# Editing a minibinder against bacterial thioredoxin

The target was a bacterial thioredoxin: MATLAQLLAGDQPVLVDFSAEWCGPCQMLAPVLKEIAREFSGRLTVITIDVDNPKNQTFAASQGVRSVPTLVLFHRGTPVWRATGYRPAAQLSRELRQQLSAIEHVAQE

The starting binder had 64 residues: SAVEEYSIEQLRTMIPGFREMIEESRELGKRPGISERTRQSVERLRAHYERKKRVFERKLREAA

Computed backbone of the complex, before any changes:
Amino acid sequence: MATLAQLLAGDQPVLVDFSAEWCGPCQMLAPVLKEIAREFSGRLTVITIDVDNPKNQTFAASQGVRSVPTLVLFHRGTPVWRATGYRPAAQLSRELRQQLSAIEHVAQE
Amino acid sequence: SAVEEYSIEQLRTMIPGFREMIEESRELGKRPGISERTRQSVERLRAHYERKKRVFERKLREAA
Repeated sequence: MATLAQLLAGDQPVLVDFSAEWCGPCQMLAPVLKEIAREFSGRLTVITIDVDNPKNQTFAASQGVRSVPTLVLFHRGTPVWRATGYRPAAQLSRELRQQLSAIEHVAQE
Repeated sequence: SAVEEYSIEQLRTMIPGFREMIEESRELGKRPGISERTRQSVERLRAHYERKKRVFERKLREAA
């Protein structure tokens, strides 16, 4: 999709949440991701991809997604981190701070 | 896992989807005013989708 390609190719990292409506852990993760989006405003874009939507099937397959929830962090078109399963906001925030620090350091060099 | 299993019908549906994503990436990379960094990022996306399309095409041939 053109809009997704613009996000993934941009300079700001993108956290993609591969999700499904039937998925209990995905429902638990949704409020966590809202907190993350607020905390990292201006540093990170957070989007949710419904894997049951036919429009998203090829993209999910392109990323090897076989279970939900799967989180993939993209920077400049390349996946740089992924995780599966629920995690509370404090843990996800720590994981993402580590990844964003690494990305920002390499980008300045 | 490194190996993904898809039905023949899924493979036939996904291959045109890859062509669409490749074309969208190619068009984005050609936009006037796009930065060199963004162009390189778009090219990485396009190349990734090309590689995946070839993998899925091979899987379809092997399943036939």

The binder's two helices lay across a site made of two helical stretches of the target, Ala5 to Ala9 and Gln57 to Gln63. Around them sat the target's loop residues Asp11, Arg66, Arg76 and Gly77, and its strand residues Thr78 and Pro79. All structures and binding outcomes here were computed, and none was measured. Each step edited the best design so far, called the parent sequence, and was compared with it.

1. The first step combined Arg31→Ser and Lys52→Ile. The binder's Arg31, in a loop, had grazed the target's Gln6, while Lys52, on the second helix, had rested against the target's Ser62. The pair was predicted to enhance affinity and became the parent sequence. Ser31 made no lasting contact and Ile52 only brushed Ser62, but the binder's Glu5 gained a salt bridge to the target's Arg66, and its Met14 reached the target's Thr58. Neither edit could be credited on this evidence alone.

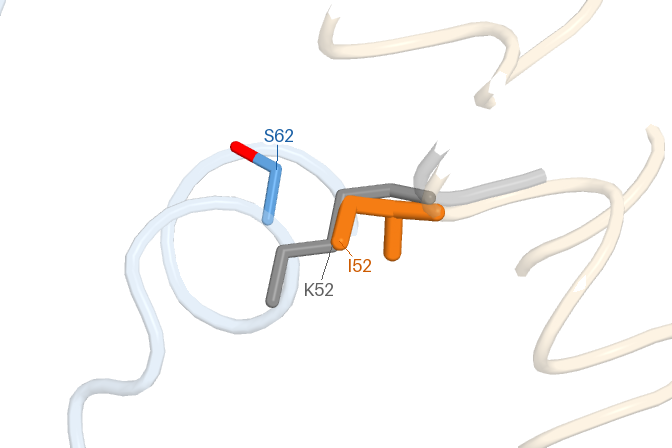
Lys52→Ile beside the target's Ser62, with the old side chain in gray, the new one in orange and the target in blue. In every panel, a dashed line is a polar contact in that particular model; the discussion ignores those that don't recur across predictions.

2. Next came Tyr6→Phe in the N-terminal loop, with Met14→His and Phe18→Leu on the first helix. Tyr6 had touched the target's Ala61, Met14 its Gln57, Thr58 and Ala61, and Phe18 its Thr58 and Ser62. Judged against the parent sequence, the trio conferred improved predicted binding, and all three were carried forward. Phe6 met Ala61 and Arg66, Leu18 kept only Thr58, and the binder's Ile52 settled against Ser62, though its Glu5 lost the salt bridge. His14 preserved methionine's packing and added a hydrogen bond to Thr58, one plausible source of the gain.

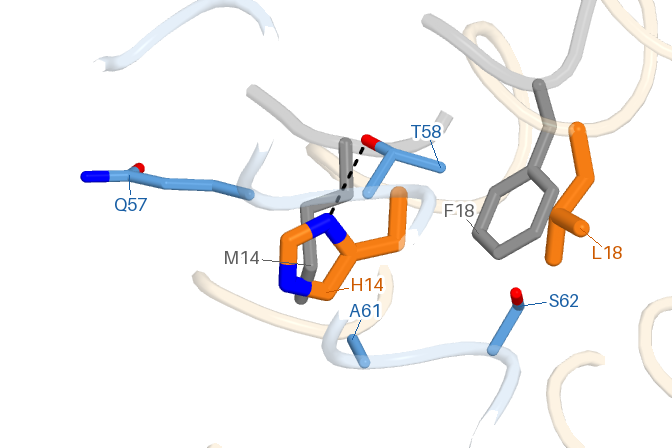
Met14→His and Phe18→Leu with the target's Gln57, Thr58, Ala61 and Ser62.

3. Lys59→Arg changed a second-helix residue with no persistent target contact. Given this edit, the model expected greatly diminished binding, and it was dropped. Arginine kept the positive charge and also stayed clear of the target, so the contacts offered no explanation.

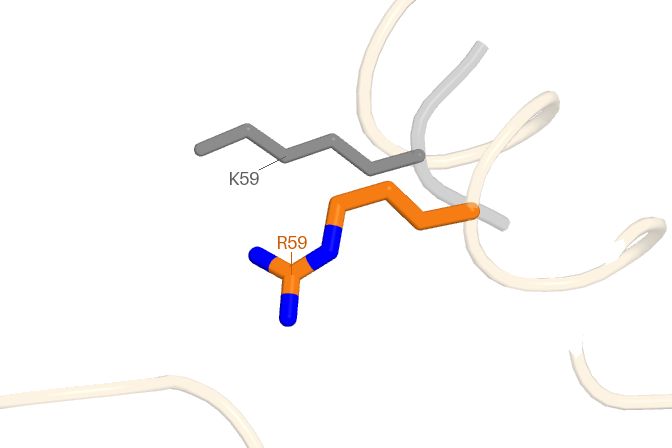
Lys59→Arg, with no target residue near enough to draw.

4. Ile8→Leu and His14→Met on the first helix came with Ser35→Asp in a loop. Only His14 had engaged the target, at Gln57, Thr58 and Ala61. Predicted binding went down sharply, and the parent sequence stood. Met14 covered the same residues without the hydrogen bond to Thr58, while Leu8 and Asp35 remained off the interface. The missing bond may have mattered, although the other edits could have contributed.

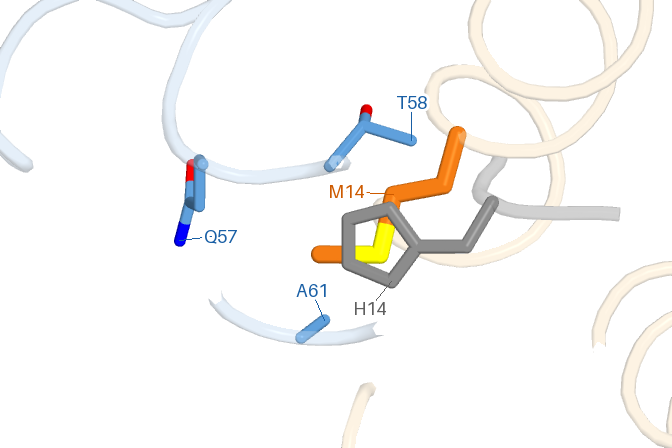
His14→Met with the target's Gln57, Thr58 and Ala61.

5. His48→Phe and Phe56→Tyr both lay on the second helix. His48 had hydrogen-bonded to the target's Gln63 and leaned on its Pro79, and Phe56 had packed against its Ala61. This pair was predicted to reduce affinity greatly and was discarded. Phe48 contacted Ser62 instead, and Tyr56 only skimmed Ala61 and Ser62. Phenylalanine lacks histidine's hydrogen-bonding nitrogens, which may explain part of the loss.

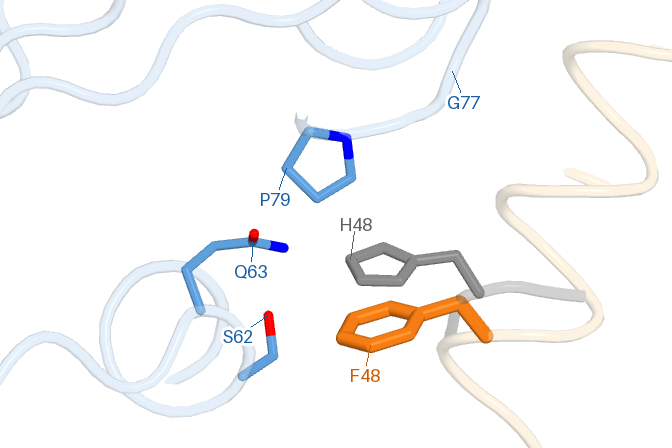
His48→Phe among the target's Ser62, Gln63, Gly77 and Pro79.

6. Glu5→Asp shortened an acidic loop residue that had no stable target contact in the parent sequence. It conferred essentially no change in modelled binding and was not kept. Asp5 did form a salt bridge with the target's Arg66, but such a pair at an interface's edge may barely repay the cost of shedding water.

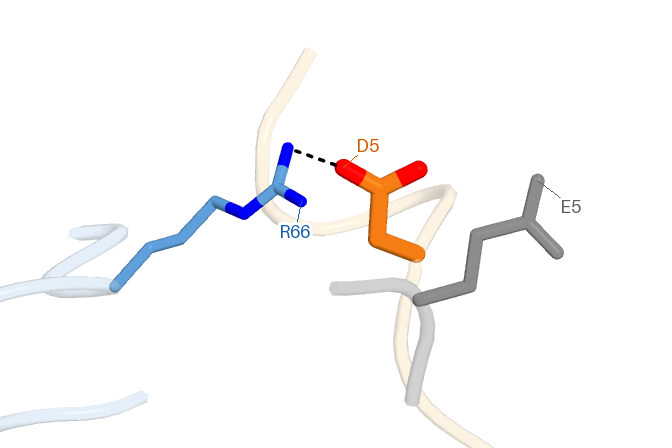
Glu5→Asp beside the target's Arg66.

7. Leu28→His replaced a first-helix residue that had nestled against the target's Ala5 and Gln6. The model expected much weaker binding, and leucine stayed. The variant could not be placed on the target with confidence. A flat, polar ring was probably a poor substitute for leucine against the methyl group of Ala5.

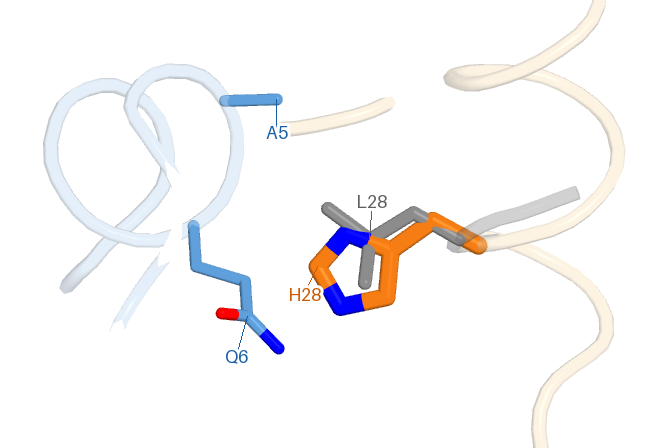
Leu28→His near the target's Ala5 and Gln6, with the variant overlaid on the earlier design's pose.

8. Ala63→Leu enlarged a residue at the end of the second helix, away from the target. Predicted binding went up, and this variant became the parent sequence. Leu63 made no steady target contact either. It may have stabilized the binder itself, but the contacts did not reveal a cause.

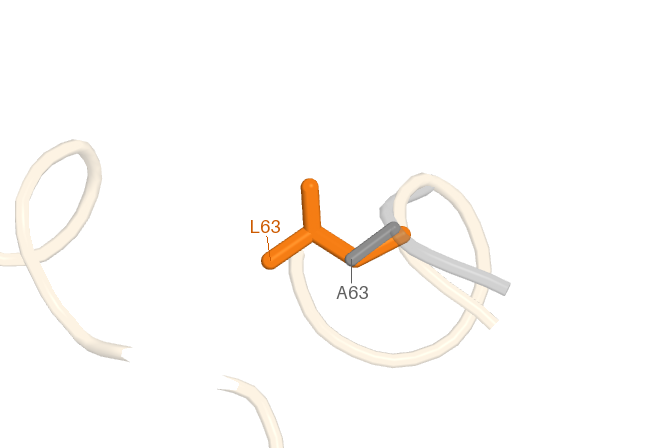
Ala63→Leu, with no target residue within drawing range.

9. Ser25→Ile put a branched side chain at a first-helix position that had not engaged the target. It was predicted to reduce affinity and was set aside. Ile25 just reached the target's Ala5, while the binder's Val42 lost the target's Ala9, and its Arg44 lost Thr78 and the Arg76 backbone. The added bulk perhaps nudged the second helix out of place.

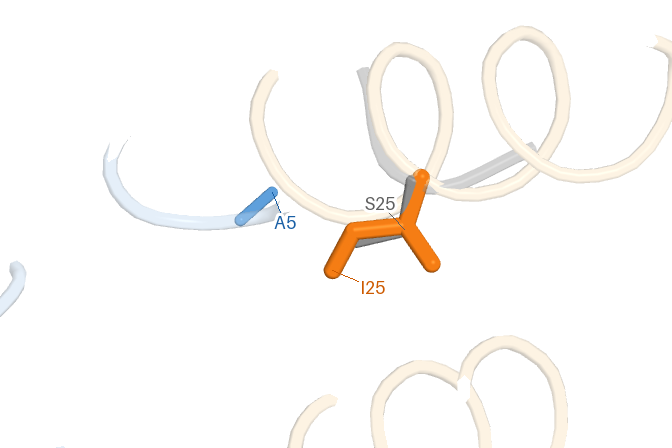
Ser25→Ile beside the target's Ala5.

10. Ala2→His joined Glu5→Asp in the N-terminal loop. Ala2 had brushed the target's Arg66, and Glu5 had no lasting partner. The pair left predicted binding about the same and was not adopted. His2 packed against the target's Gly64 and Arg66, and Asp5 again paired with Arg66. However, the binder's Arg44 left Thr78 and its Phe56 left Ala61, so gains and losses may have cancelled.

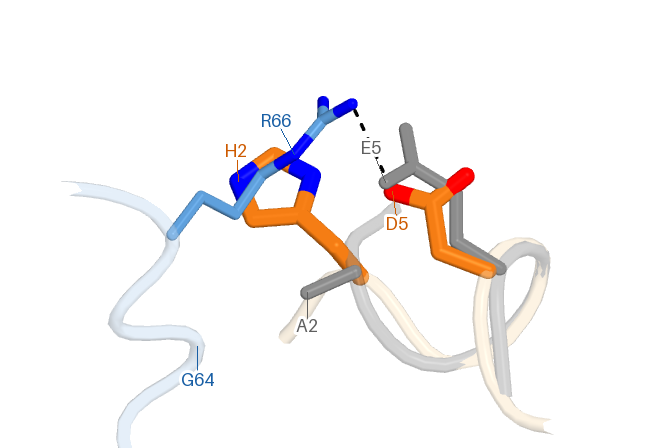
Ala2→His and Glu5→Asp with the target's Gly64 and Arg66.

11. Arg44→Trp altered the middle of the second helix. Arg44 had hydrogen-bonded to the backbone of the target's Arg76, despite their like charges, and packed against its Thr78. The model expected greatly diminished binding, so arginine remained. Trp44 scarcely touched Thr78, the binder's His48 lost Gln63 and Pro79, and its Tyr49 lost the target's Phe59. Arginine's long, flexible hydrogen-bond donor seemed to help seat this helix.

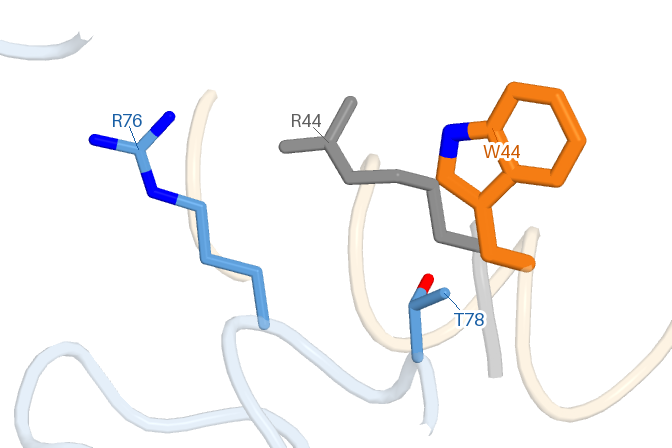
Arg44→Trp with the target's Arg76 and Thr78.

12. Ala2→Ser came with His48→Leu and Phe56→Leu. Ala2 had grazed the target's Arg66, His48 had engaged its Gln63 and Pro79, and Phe56 had covered its Ala61. Predicted binding fell steeply, and none was kept. Ser2 behaved much like alanine, Leu48 retained Pro79 without the hydrogen bond, and Leu56 no longer held the target. As in step 5, positions 48 and 56 changed together, so their effects could not be separated.

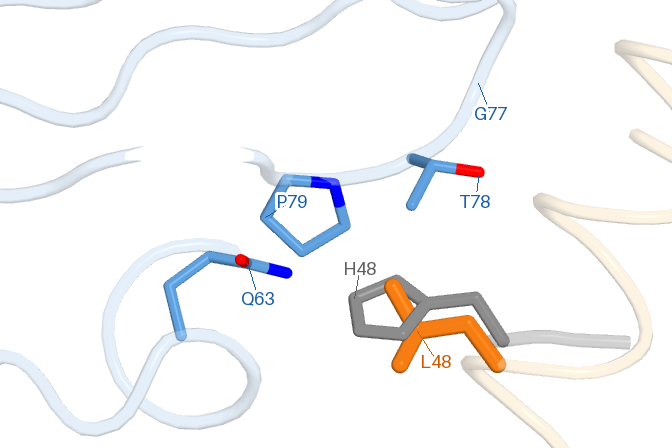
His48→Leu with the target's Gln63, Gly77, Thr78 and Pro79.

13. Leu18→Tyr and Ser41→Val changed one residue on each helix. Leu18 had touched the target's Thr58, while Ser41 had fitted against its Ala9 and Arg76, hydrogen-bonding to the latter. The pair was predicted to reduce affinity severely and was dropped. No reliable bound arrangement emerged. Valine removed a hydroxyl and tyrosine added bulk, and either might have been responsible.

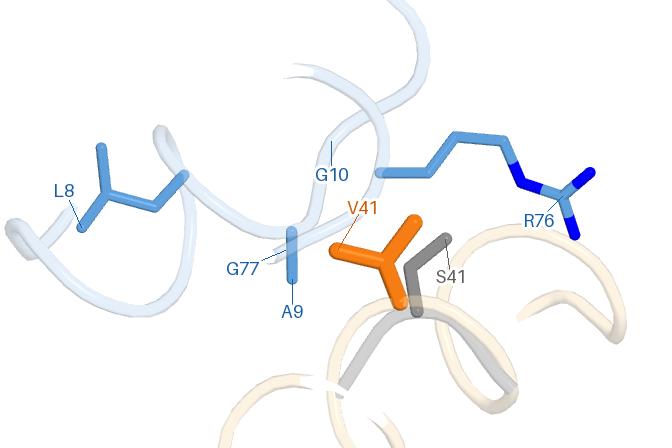
Ser41→Val near the target's Leu8, Ala9, Gly10, Arg76 and Gly77, with the variant overlaid on the earlier design's pose.

14. Ser31→Arg restored the starting residue at a loop position where serine had no regular target contact. It conferred no real change in predicted binding, and serine stayed. Arg31 again only grazed the target's Gln6. This suggested that Lys52→Ile had supplied the gain in step 1, although the surrounding sequence had since changed.

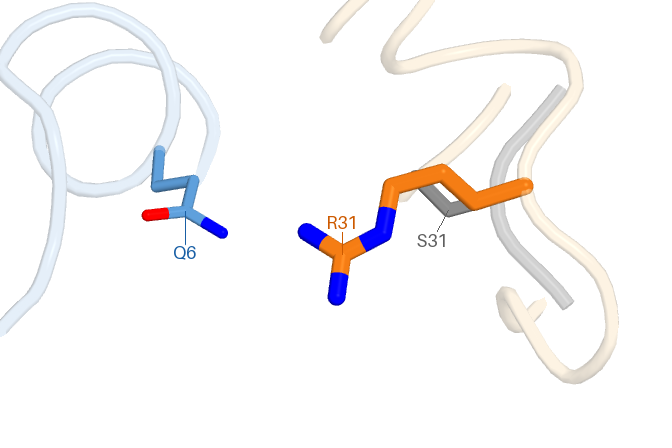
Ser31→Arg beside the target's Gln6.

15. Glu5→Asp was combined with Arg44→Glu and Ile52→Gln. Glu5 had been unpaired, Arg44 had held the target's Arg76 backbone and Thr78, and Ile52 had lain against its Ser62. The model expected diminished binding, and the parent sequence stood. Asp5 paired with Arg66 and Gln52 kept Ser62, but Glu44 hardly reached Arg76 or Thr78, and the binder's Arg37 lost its salt bridge to the target's Asp11. An opposite charge might seem to suit Arg76, yet glutamate cannot donate the backbone hydrogen bond, a possible reason for the decline.

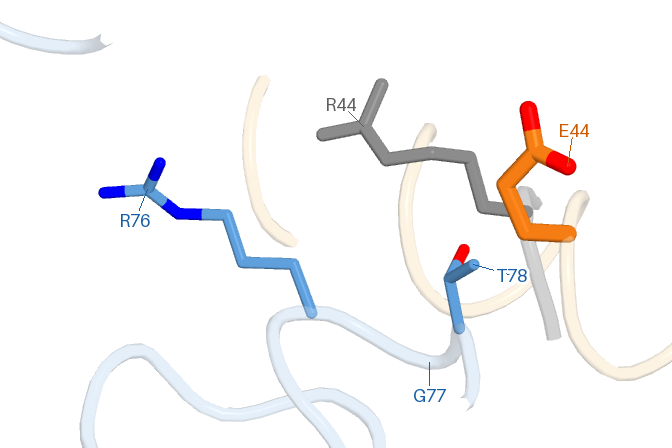
Arg44→Glu with the target's Arg76, Gly77 and Thr78.

16. Ser41→Pro, Arg44→Asn and Ile52→Leu all lay on the second helix. Ser41 and Arg44 had both hydrogen-bonded to the target's Arg76, and Ile52 had touched its Ser62. Predicted binding went far down, and the edits were discarded. Pro41 and Leu52 kept their packing, but both bonds to Arg76 vanished, Asn44 had no steady contact, and the binder's His48 lost Gln63 and Pro79. Proline may also have distorted the helix.

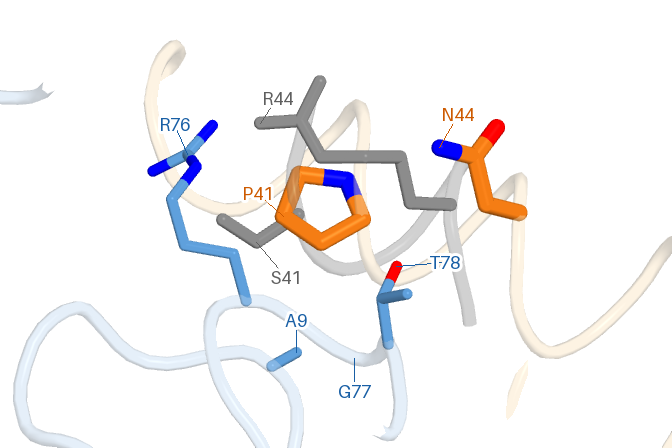
Ser41→Pro and Arg44→Asn with the target's Ala9, Arg76, Gly77 and Thr78.

The best design was the one from step 8, carrying Tyr6→Phe, Met14→His, Phe18→Leu, Arg31→Ser, Lys52→Ile and Ala63→Leu. It was predicted to bind far better than the start, with a confidently modelled interface.

Its sequence was: SAVEEFSIEQLRTHIPGLREMIEESRELGKSPGISERTRQSVERLRAHYERIKRVFERKLRELA

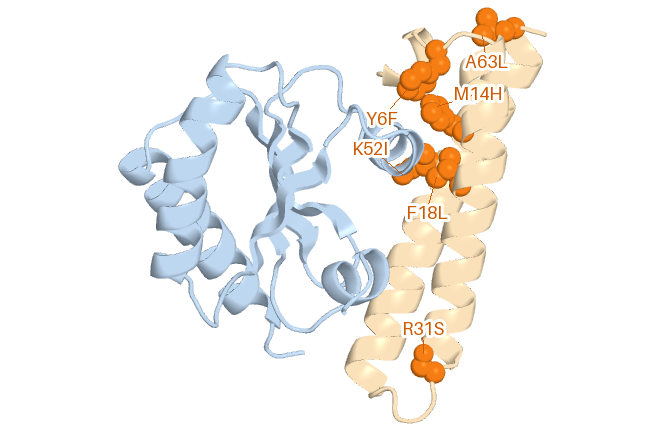
The whole final complex, with the target in pale blue, the binder in pale orange and the side chains changed from the start as orange spheres.

Against this target, the predictions favored nonpolar packing supported by well-placed hydrogen bonds. On the target's Gln57 to Ser62 stretch, the binder used hydrophobic Phe6, Leu18, Met21, Tyr49, Ile52 and Phe56, with His14 bonding to Thr58. On the Ala5 to Ala9 helix, it used aliphatic Leu28, Val42 and Leu45. Its polar anchors were Arg37 for the target's Asp11, small Ser41 and long Arg44 for Arg76, and His48 for Gln63.

Single edits gave the firmest support to Leu28, Arg44 and a small residue at 25, and also favored Lys59 and Leu63 for reasons the contacts left open. The other preferences rested on combined edits or on contacts alone. The predictions argued against histidine at 28, isoleucine at 25 and giving up the hydrogen bonds at 14, 41, 44 or 48, while extra contacts with the target's Arg66 brought no net benefit on their own.